# A nanobody against a Microbacterium cupin domain-containing protein

The target, a cupin domain-containing protein from Microbacterium: MSALDAGSGLDAGAGSGVDAVAVASAGPDAGSGADAGAGSDAGSGIDAGSGIDARAVDLPHEALPAATVVSGSPTAALLPLATVGDTEVGIWEMTPGTASDTEADEVFVVLSGRAVIEFVSPPLPPLEVGPGSLVRLAEGMQTVWTVTETLRKVYVA

The starting nanobody, numbered sequentially like the target: QVQLQESGGGLVQAGGSLRLSCTASGRTSSYFLMGWFRQAPGKDREFVAAIARVVDNTDNAGSVKGRFTISRDNAKNTVYLQMNSLKPEDTAVYYCAAARGGFSAPRSSYSYWGQGTQVTVSS

Predicted starting complex, target first:
């Protein structure tokens, strides 16, 4: 049984029930409205049947809040791209610097860059991450990220 | 959802002091930054101070540096604004705000707001 019922002819590559993982859209201006505060044209996300090159898409960087910055002048960008079931899939990027955060419940994979994640609460050994790192974070983990090469990750949260 | 409750506002003479408090409740595992904003009559809301949850870094608006000190008690999910050397220009409604973590949102992304507490500084 491959296709959805109820008019399931569109994008029906036989796997209509496999929409558990977002399919990347074709355009660089993916998504809109998920983060309306940035003023960028974030679009409406990745349409089913479309894709994007997650490594290449332009991201809407903004300075991190000064109170969270330990050193440097890092910026971060967040680009939500799709919702699959109850989960959001998107791209996050941070430029070099050290800043603190409280984490969401998420899994991410690093596309490029390098960082060390220190876990303040609960205390855990530091985690070095780079391209190909697949990482699980739980909501409420208190962390300090030191980014040494601009780090881009795809997250599922 | 995070709910924020301010307290400690009131009437004070110029040169005096007040301490505002803001306590977060609900899904308190989700915020990484709390702060204070204020809005004087007829003016736009403006940033006053912020404090990170994880590190002891703070940020203060220039107009209040040296007079206002933000601090926190994470065990109580509470931030404080100690306001010293108050001036009539500090008269405003003071709002507590919190930013959701996990995505390092910009300052304009404060997602949770309190109802505000009035501070009036008489000459």
């Amino acid at each position: 049984m491959s296709a959805l019922d109820a008019g399931s002819g569109l994008d029906a590559g036989a796997g209509s029930g496999v929409d558990a993982v977002a399919v990347a859209s074709a355009g660089p201006d993916a998504g809109s409205g998920a983060d309306a505060g940035a003023g960028s044209d974030a679009g409406s996300g990745i349409d089913a049947g479309s894709g994007i090159d997650a490594r290449a898409v332009d991201l809407p960087h903004e300075a991190l809040p000064a109170a969270t910055v330990v050193s440097g002048s890092p910026t971060a960008a967040l680009l939500p791209l799709a919702t699959v079931g109850d989960t959001e899939v998107g791209i996050w990027e941070m430029t070099p610097g050290t800043a603190s955060d409280t984490e969401a419940d998420e899994v991410f994979v690093v596309l490029s860059g390098r960082a060390v994640i220190e876990f303040v609460s609960p205390p855990l050994p530091p985690l070095e991450v780079g391209p190909g790192s697949l990482v699980r974070l739980a909501e409420g983990m208190q962390t300090v990220w030191t980014v040494t090469e601009t780090l881009r990750k795809v997250y599922v949260a | 959802q995070v709910q924020l409750q301010e307290s400690g506002g009131g009437l004070v003479q110029a040169g005096g002091s007040l301490r505002l408090s803001c306590t977060a409740s609900g899904r308190t595992s989700s915020y990484f930054l709390m702060g204070w904003f204020r809005q004087a009559p007829g003016k736009d809301r403006e940033f006053v101070a912020a404090i990170a949850r994880v590190v002891d870094n703070t940020d203060n608006a220039g107009s209040v540096k040296g007079r206002f000190t933000i601090s926190r008690d994470n065990a109580k999910n509470t931030v404080y604004l100690q306001m010293n050397s108050l001036k009539p220009e500090d008269t405003a409604v003071y709002y507590c705000a919190a930013a959701r973590g996990g995505f390092s949102a910009p300052r304009s992304s404060y997602s949770y707001w309190g109802q505000g507490t009035q501070v009036t500084v008489s000459s």

All structures and binding effects here are model predictions, and experiments might show something different.

## Across the three binder loops

The first candidate carried R100Q/S104A in CDR3, where Arg100 had no steady target contact and Ser104 grazed target Trp92. The pair ranked better and was carried forward. Gln100 made no steady contact either, binder Ala104 brushed target Leu78 and Trp92, and a shift in pose brought binder Phe103 against target Glu106. CDR3 may have seated better, though neither mutation could be credited alone.

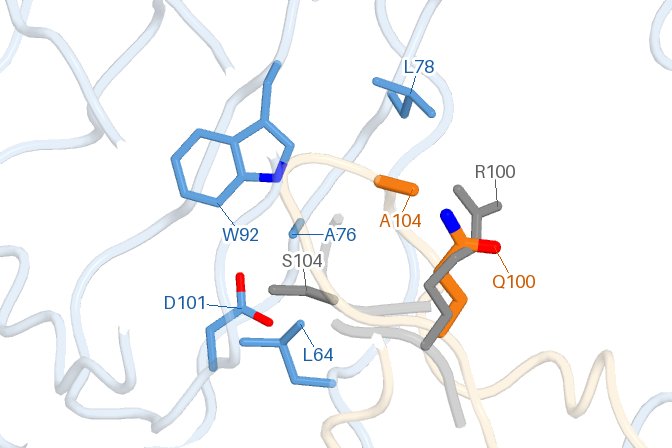
R100Q/S104A near target Leu78, Trp92 and Asp101, with old side chains in gray, new ones in orange and target residues in blue. Throughout, dashed lines are the polar contacts of just the one model drawn; the discussion ignores those that don't recur across predictions.

F32L/Y110R replaced CDR1's Phe32, which packed on target Thr68, Asp101 and Thr102, and CDR3's Tyr110, which skimmed target Asp5 and Ala6. It ranked far worse. Leu32 lost Thr102, Arg110 found no steady partner, and in the shifted pose the binder lost Ser29's hydrogen bond to target Glu139 and packing on Ser100 and Tyr155. Losing Thr102 may have mattered, but the two mutations were not separated.

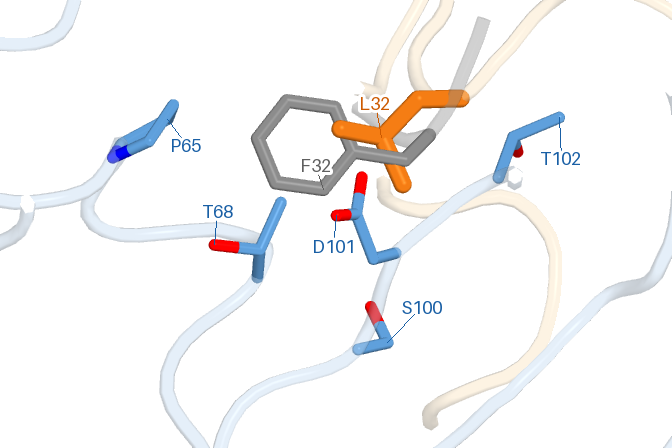
F32L with target Thr68, Asp101 and Thr102.

Next came V55L/S111M. Val55 in CDR2 rested on target Val70 and Ser100, while binder Ser111 had no steady contact. The pair was computed to be unfavorable. Leu55 moved onto target Val144, and Met111 stayed unengaged. Leucine may have been too long for valine's niche, although Met111 could have contributed.

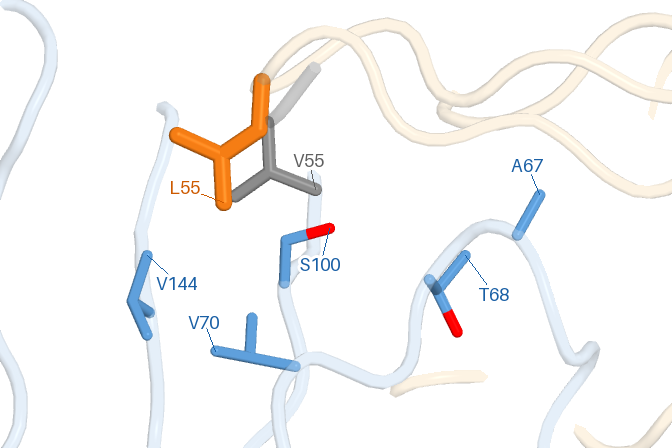
V55L with target Val70, Ser100 and Val144.

## Around target Thr102 and Pro65

G101R added a long, charged side chain at CDR3's Gly101, which lay lightly against target Asp101 and Thr102. It was predicted to destabilize the complex greatly. Arg101 only brushed Thr102, while binder Gly102 lost its backbone hydrogen bond to that residue, Phe32 left target Asp101 and Phe103 left target Glu106. The loop probably needed glycine's small size or backbone freedom.

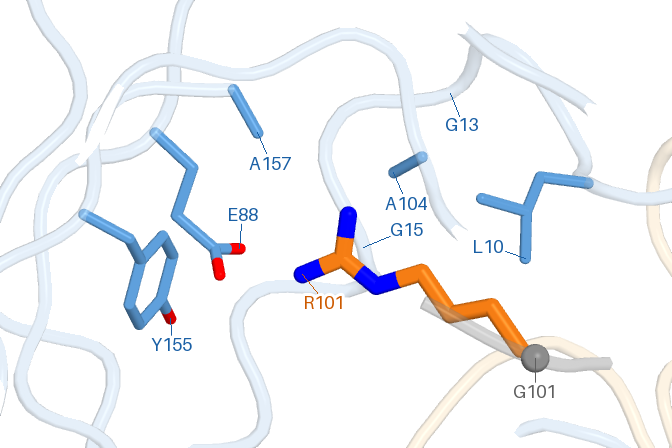
G101R near target Glu88, Ala104 and Tyr155, with the old binder laid onto the new pose.

Farther along CDR3, Arg107 only grazed target Pro65. With R107F the ranking was essentially unchanged, and the mutation was not kept. Phe107 packed on target Glu62, Leu64, Pro65 and the Ala76–Leu78 strand, and made a backbone hydrogen bond to Glu62. The contacts did not explain why so much new packing brought no gain.

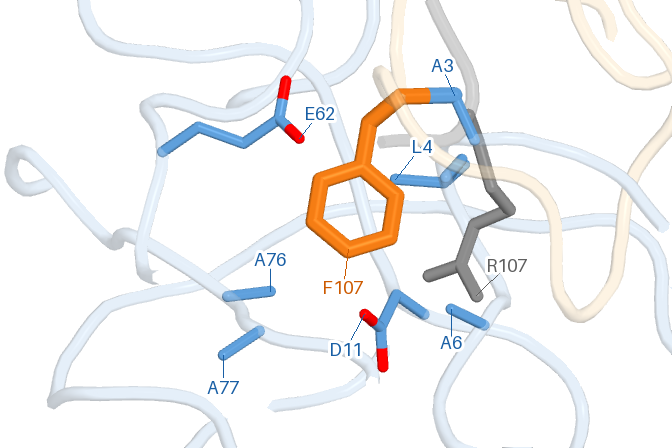
R107F near target Glu62, Ala76 and Ala77, with the old binder superposed on the new pose.

Y31T altered the CDR1 tyrosine whose backbone hydrogen-bonded to target Thr102. This candidate ranked much worse. The pose moved, and Thr31 retained only a faint contact with Thr102. Since the bond had come from the main chain, the β-branched threonine may have acted by changing the loop's shape.

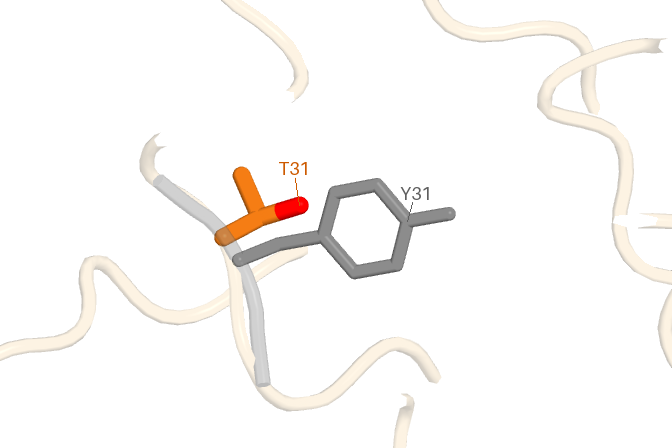
Y31T, with no target residue close enough to be drawn.

## CDR2 and CDR3 along the Glu62–Val69 stretch

I51L/N57D changed two CDR2 residues: Ile51 brushed target Ala67, and Asn57 packed on Ala67 and hydrogen-bonded to the backbone of Ala67 and Val69. The result was computed to be strongly unfavorable. No reliable pose emerged, so new contacts could not be read. Aspartate lacks asparagine's amide donor and might be repelled by this acidic target, but Leu51 could equally have been responsible.

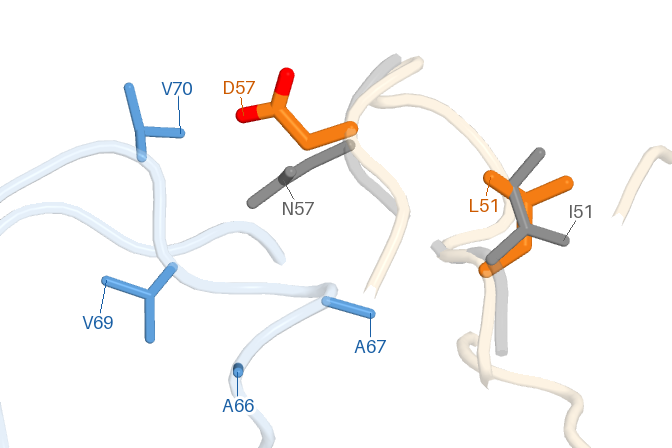
I51L/N57D with target Ala66, Ala67 and Val69.

Binder Ala50 also lay just within reach of target Ala67, and A50T ranked worse than the best design so far. Thr50 made no closer contact. As the pose shifted, binder Leu33 and Ala52 gained packing on target Thr68 and Ala67, respectively, but Phe103 lost target Glu106. The extra bulk may have tilted the binder at CDR3's expense.

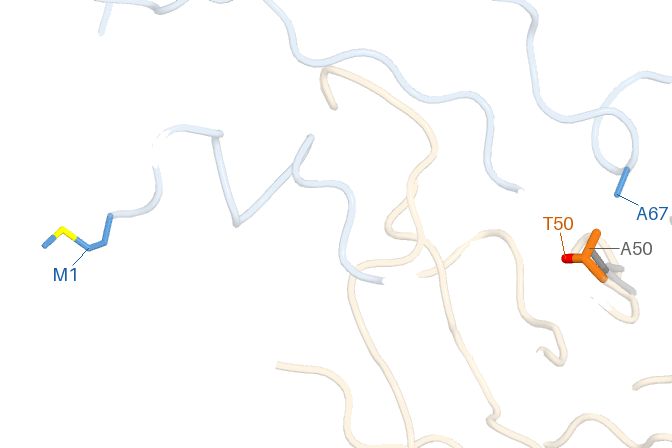
A50T with target Met1 and Ala67.

R107E reversed the charge of the binder arginine that skimmed target Pro65. It was computed to be roughly neutral and was left behind. Glu107 had no steady target contact, suggesting that a positive charge here contributed little.

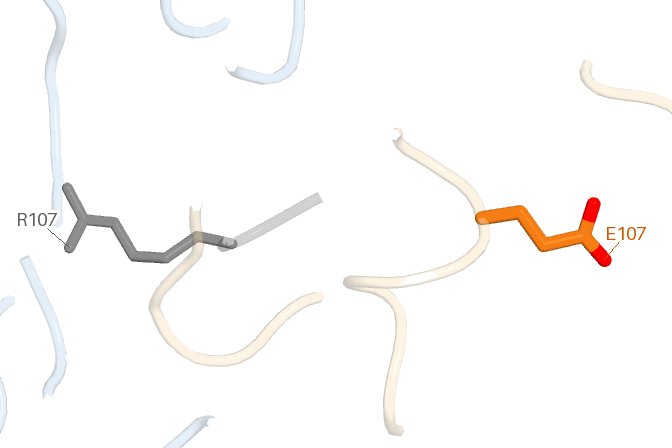
R107E, with the old binder laid onto the new pose and no target residue near enough to show.

G101Y put an aromatic ring on the binder glycine beside target Asp101 and Thr102. It was predicted to destabilize the complex severely. Tyr101 touched both only lightly, while binder Phe32 again lost target Asp101 and Phe103 lost target Glu106. Two chemically different large residues had now caused similar losses, pointing to size or backbone geometry.

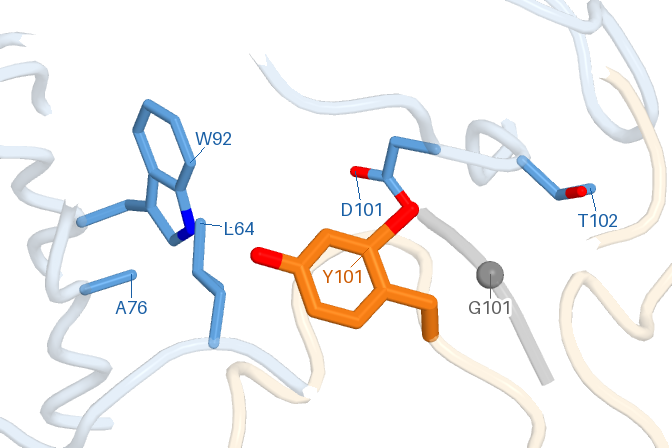
G101Y with target Trp92, Asp101 and Thr102.

R107D tried a shorter acid in place of the binder arginine near target Pro65. This one ranked worse. Asp107 grazed target Glu62, and binder Phe103 slipped off target Glu106. Because glutamate had been tolerated, charge alone was an unlikely cause; aspartate, holding its carboxylate nearer the backbone, may have disturbed the loop.

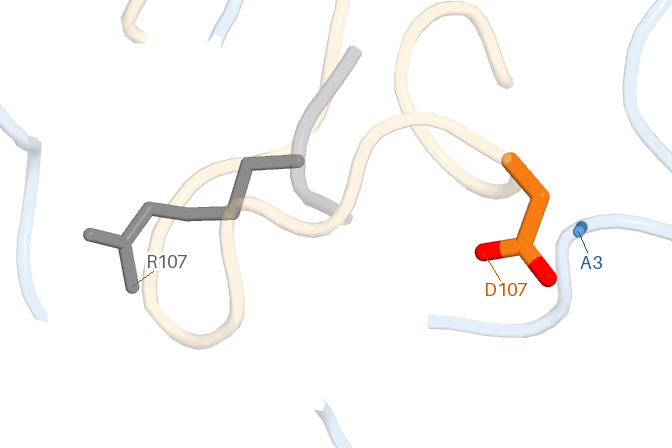
R107D near target Ala3, with the old binder overlaid on the new pose.

N57K replaced the CDR2 asparagine that bonded to the target backbone at Ala67 and Val69. The candidate ranked about level with the best design so far and was not adopted. Lys57 kept the packing on Ala67 without the hydrogen bonds, so those bonds appeared dispensable, at least with lysine there.

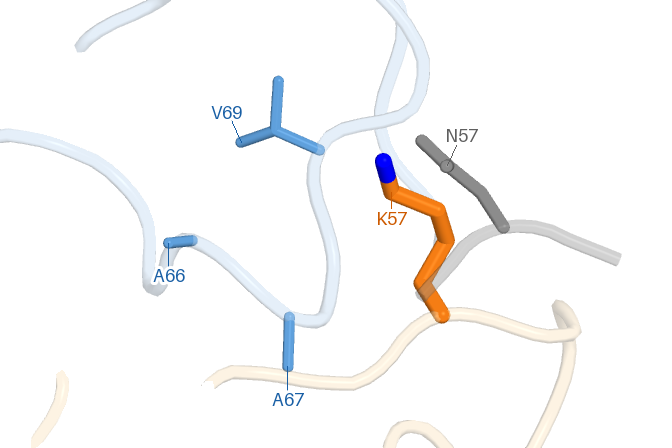
N57K with target Ala66, Ala67 and Val69.

## The CDR3 tip and CDR1

Binder Phe103 packed among target Leu78, Trp92, Ala104, Glu106, Tyr155 and Ala157, with a backbone hydrogen bond to Trp92. F103S, which removed its ring, was predicted to stabilize the complex and joined R100Q/S104A in the best design so far. Ser103 still packed on Trp92 and Tyr155 and now hydrogen-bonded to target Glu106 and Lys153. In the adjusted pose, binder Ala104 reached Tyr155 and Ser108 bonded to target Glu62. A hydroxyl probably suited the charged groups of this site better than a ring did.

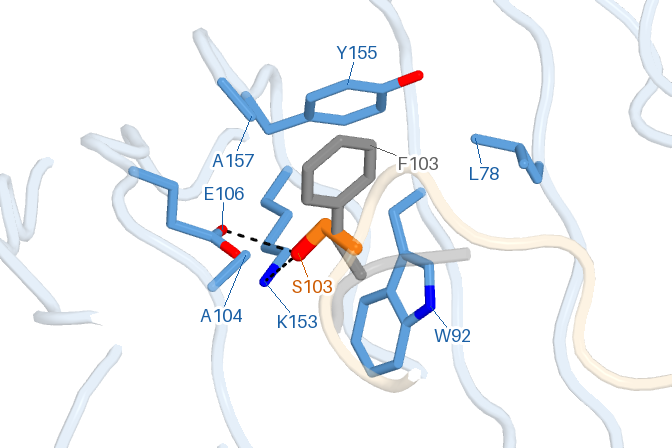
F103S with target Trp92, Glu106, Lys153 and Tyr155.

In CDR1, Ser29 packed against target Glu139 and hydrogen-bonded to it. S29V ranked far worse, and no trustworthy pose was found. Valine has no hydroxyl to offer a carboxylate, so the loss of that bond was a plausible cause.

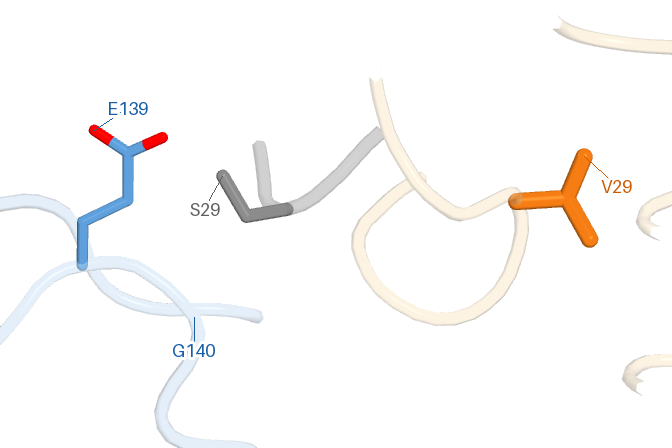
S29V near target Glu139 and Gly140, with the variant laid onto the earlier design's pose.

S103N exchanged the binder serine bonded to target Glu106 and Lys153 for an amide. Its computed effect was negligible, and serine stayed. Asn103 kept side-chain bonds to both residues and the packing on target Trp92 and Tyr155, although binder Ala104, Arg107 and Ser108 lost their links to target Tyr155, Asp101 and Glu62, respectively. The polar bonds at position 103 seemed to matter more than those neighboring contacts.

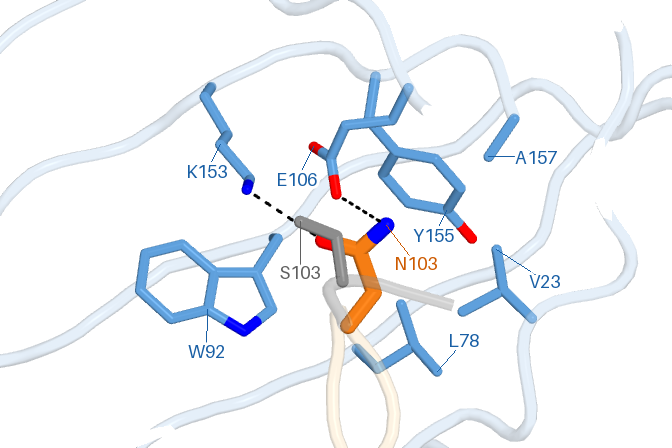
S103N with target Trp92, Glu106, Lys153 and Tyr155.

Binder Leu33 lay on target Pro65. L33M left the ranking about where it was and was not retained. Met33 held Pro65 and added target Thr68, while binder Arg107 also settled on Pro65. Either hydrophobic side chain apparently covered the proline adequately.

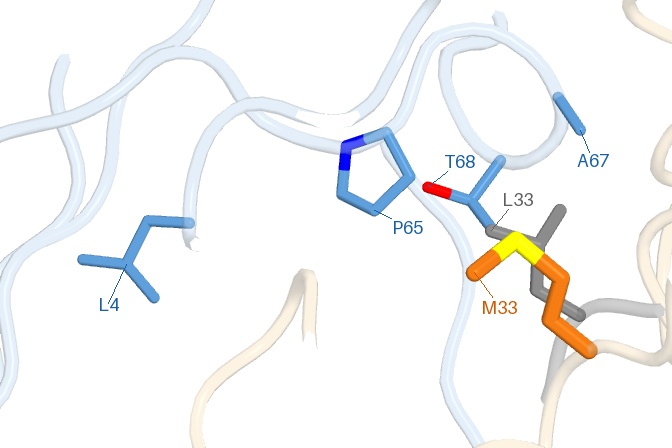
L33M with target Pro65, Ala67 and Thr68.

F32N put a small amide in place of the CDR1 ring that packed on target Thr68, Asp101 and Thr102. It was computed to be favorable and was kept. Asn32 gave up Thr68 but still packed on Asp101 and Thr102, hydrogen-bonding to both and to the Thr102 backbone. Binder Ala52 gained target Ala67, Arg107 traded its salt bridge with Asp101 for packing on target Ala76, and Ser108 lost its bond to Glu62. Asparagine probably satisfied polar groups that neither phenylalanine nor leucine could.

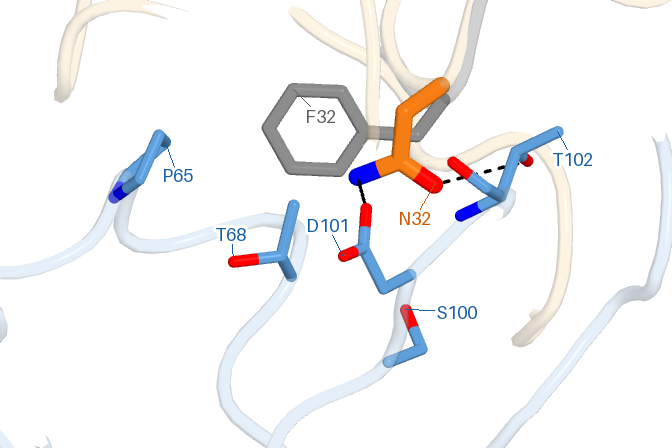
F32N with target Thr68, Asp101 and Thr102.

## What the target wants from a binder

The best design overall carried F32N/R100Q/F103S/S104A and ranked far better than the start, with a confidently predicted interface: QVQLQESGGGLVQAGGSLRLSCTASGRTSSYNLMGWFRQAPGKDREFVAAIARVVDNTDNAGSVKGRFTISRDNAKNTVYLQMNSLKPEDTAVYYCAAAQGGSAAPRSSYSYWGQGTQVTVSS

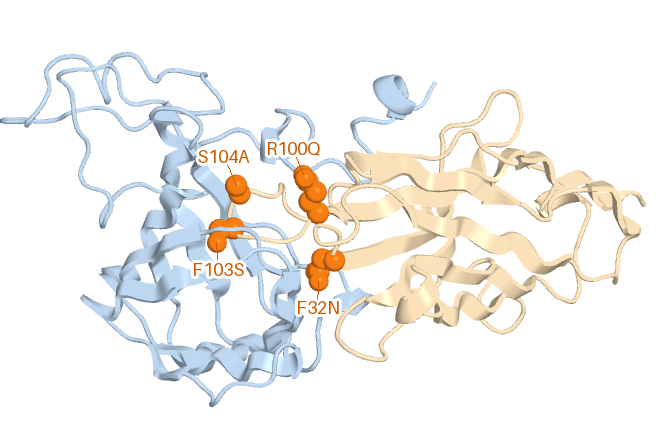
The whole final complex, with the target in pale blue, the binder in pale orange and side chains that differ from the start as orange spheres.

The predictions favored compact polar side chains at two binder positions that began as phenylalanine: asparagine at 32, facing target Asp101 and Thr102, and serine or asparagine at 103, bonding to target Glu106 and Lys153 beside Trp92 and Tyr155. They also favored keeping binder Tyr31 and Gly101, which appeared to support the backbone bonds from binder residues 31 and 102 to target Thr102. Ser29 was best left paired with target Glu139, which also formed a salt bridge with binder Arg27. Gln100 and Ala104 were supported only as a pair.

Modest side chains supplied the remaining modelled packing: leucine or methionine at binder 33 on target Pro65, and CDR2's Ala52, Val54, Val55, Asn57 and Asp59 across the target's Ala66–Val70 stretch, Ser100, Val120 and Gln142. Binder position 57 accepted lysine, and 107 accepted phenylalanine or glutamate.

The predictions argued against large residues at binder 101, valine at 29, threonine at 31 or 50 and aspartate at 107, as well as the pairs F32L/Y110R, V55L/S111M and I51L/N57D. Extra nonpolar contact alone brought no predicted gain, whereas matching the target's polar groups did.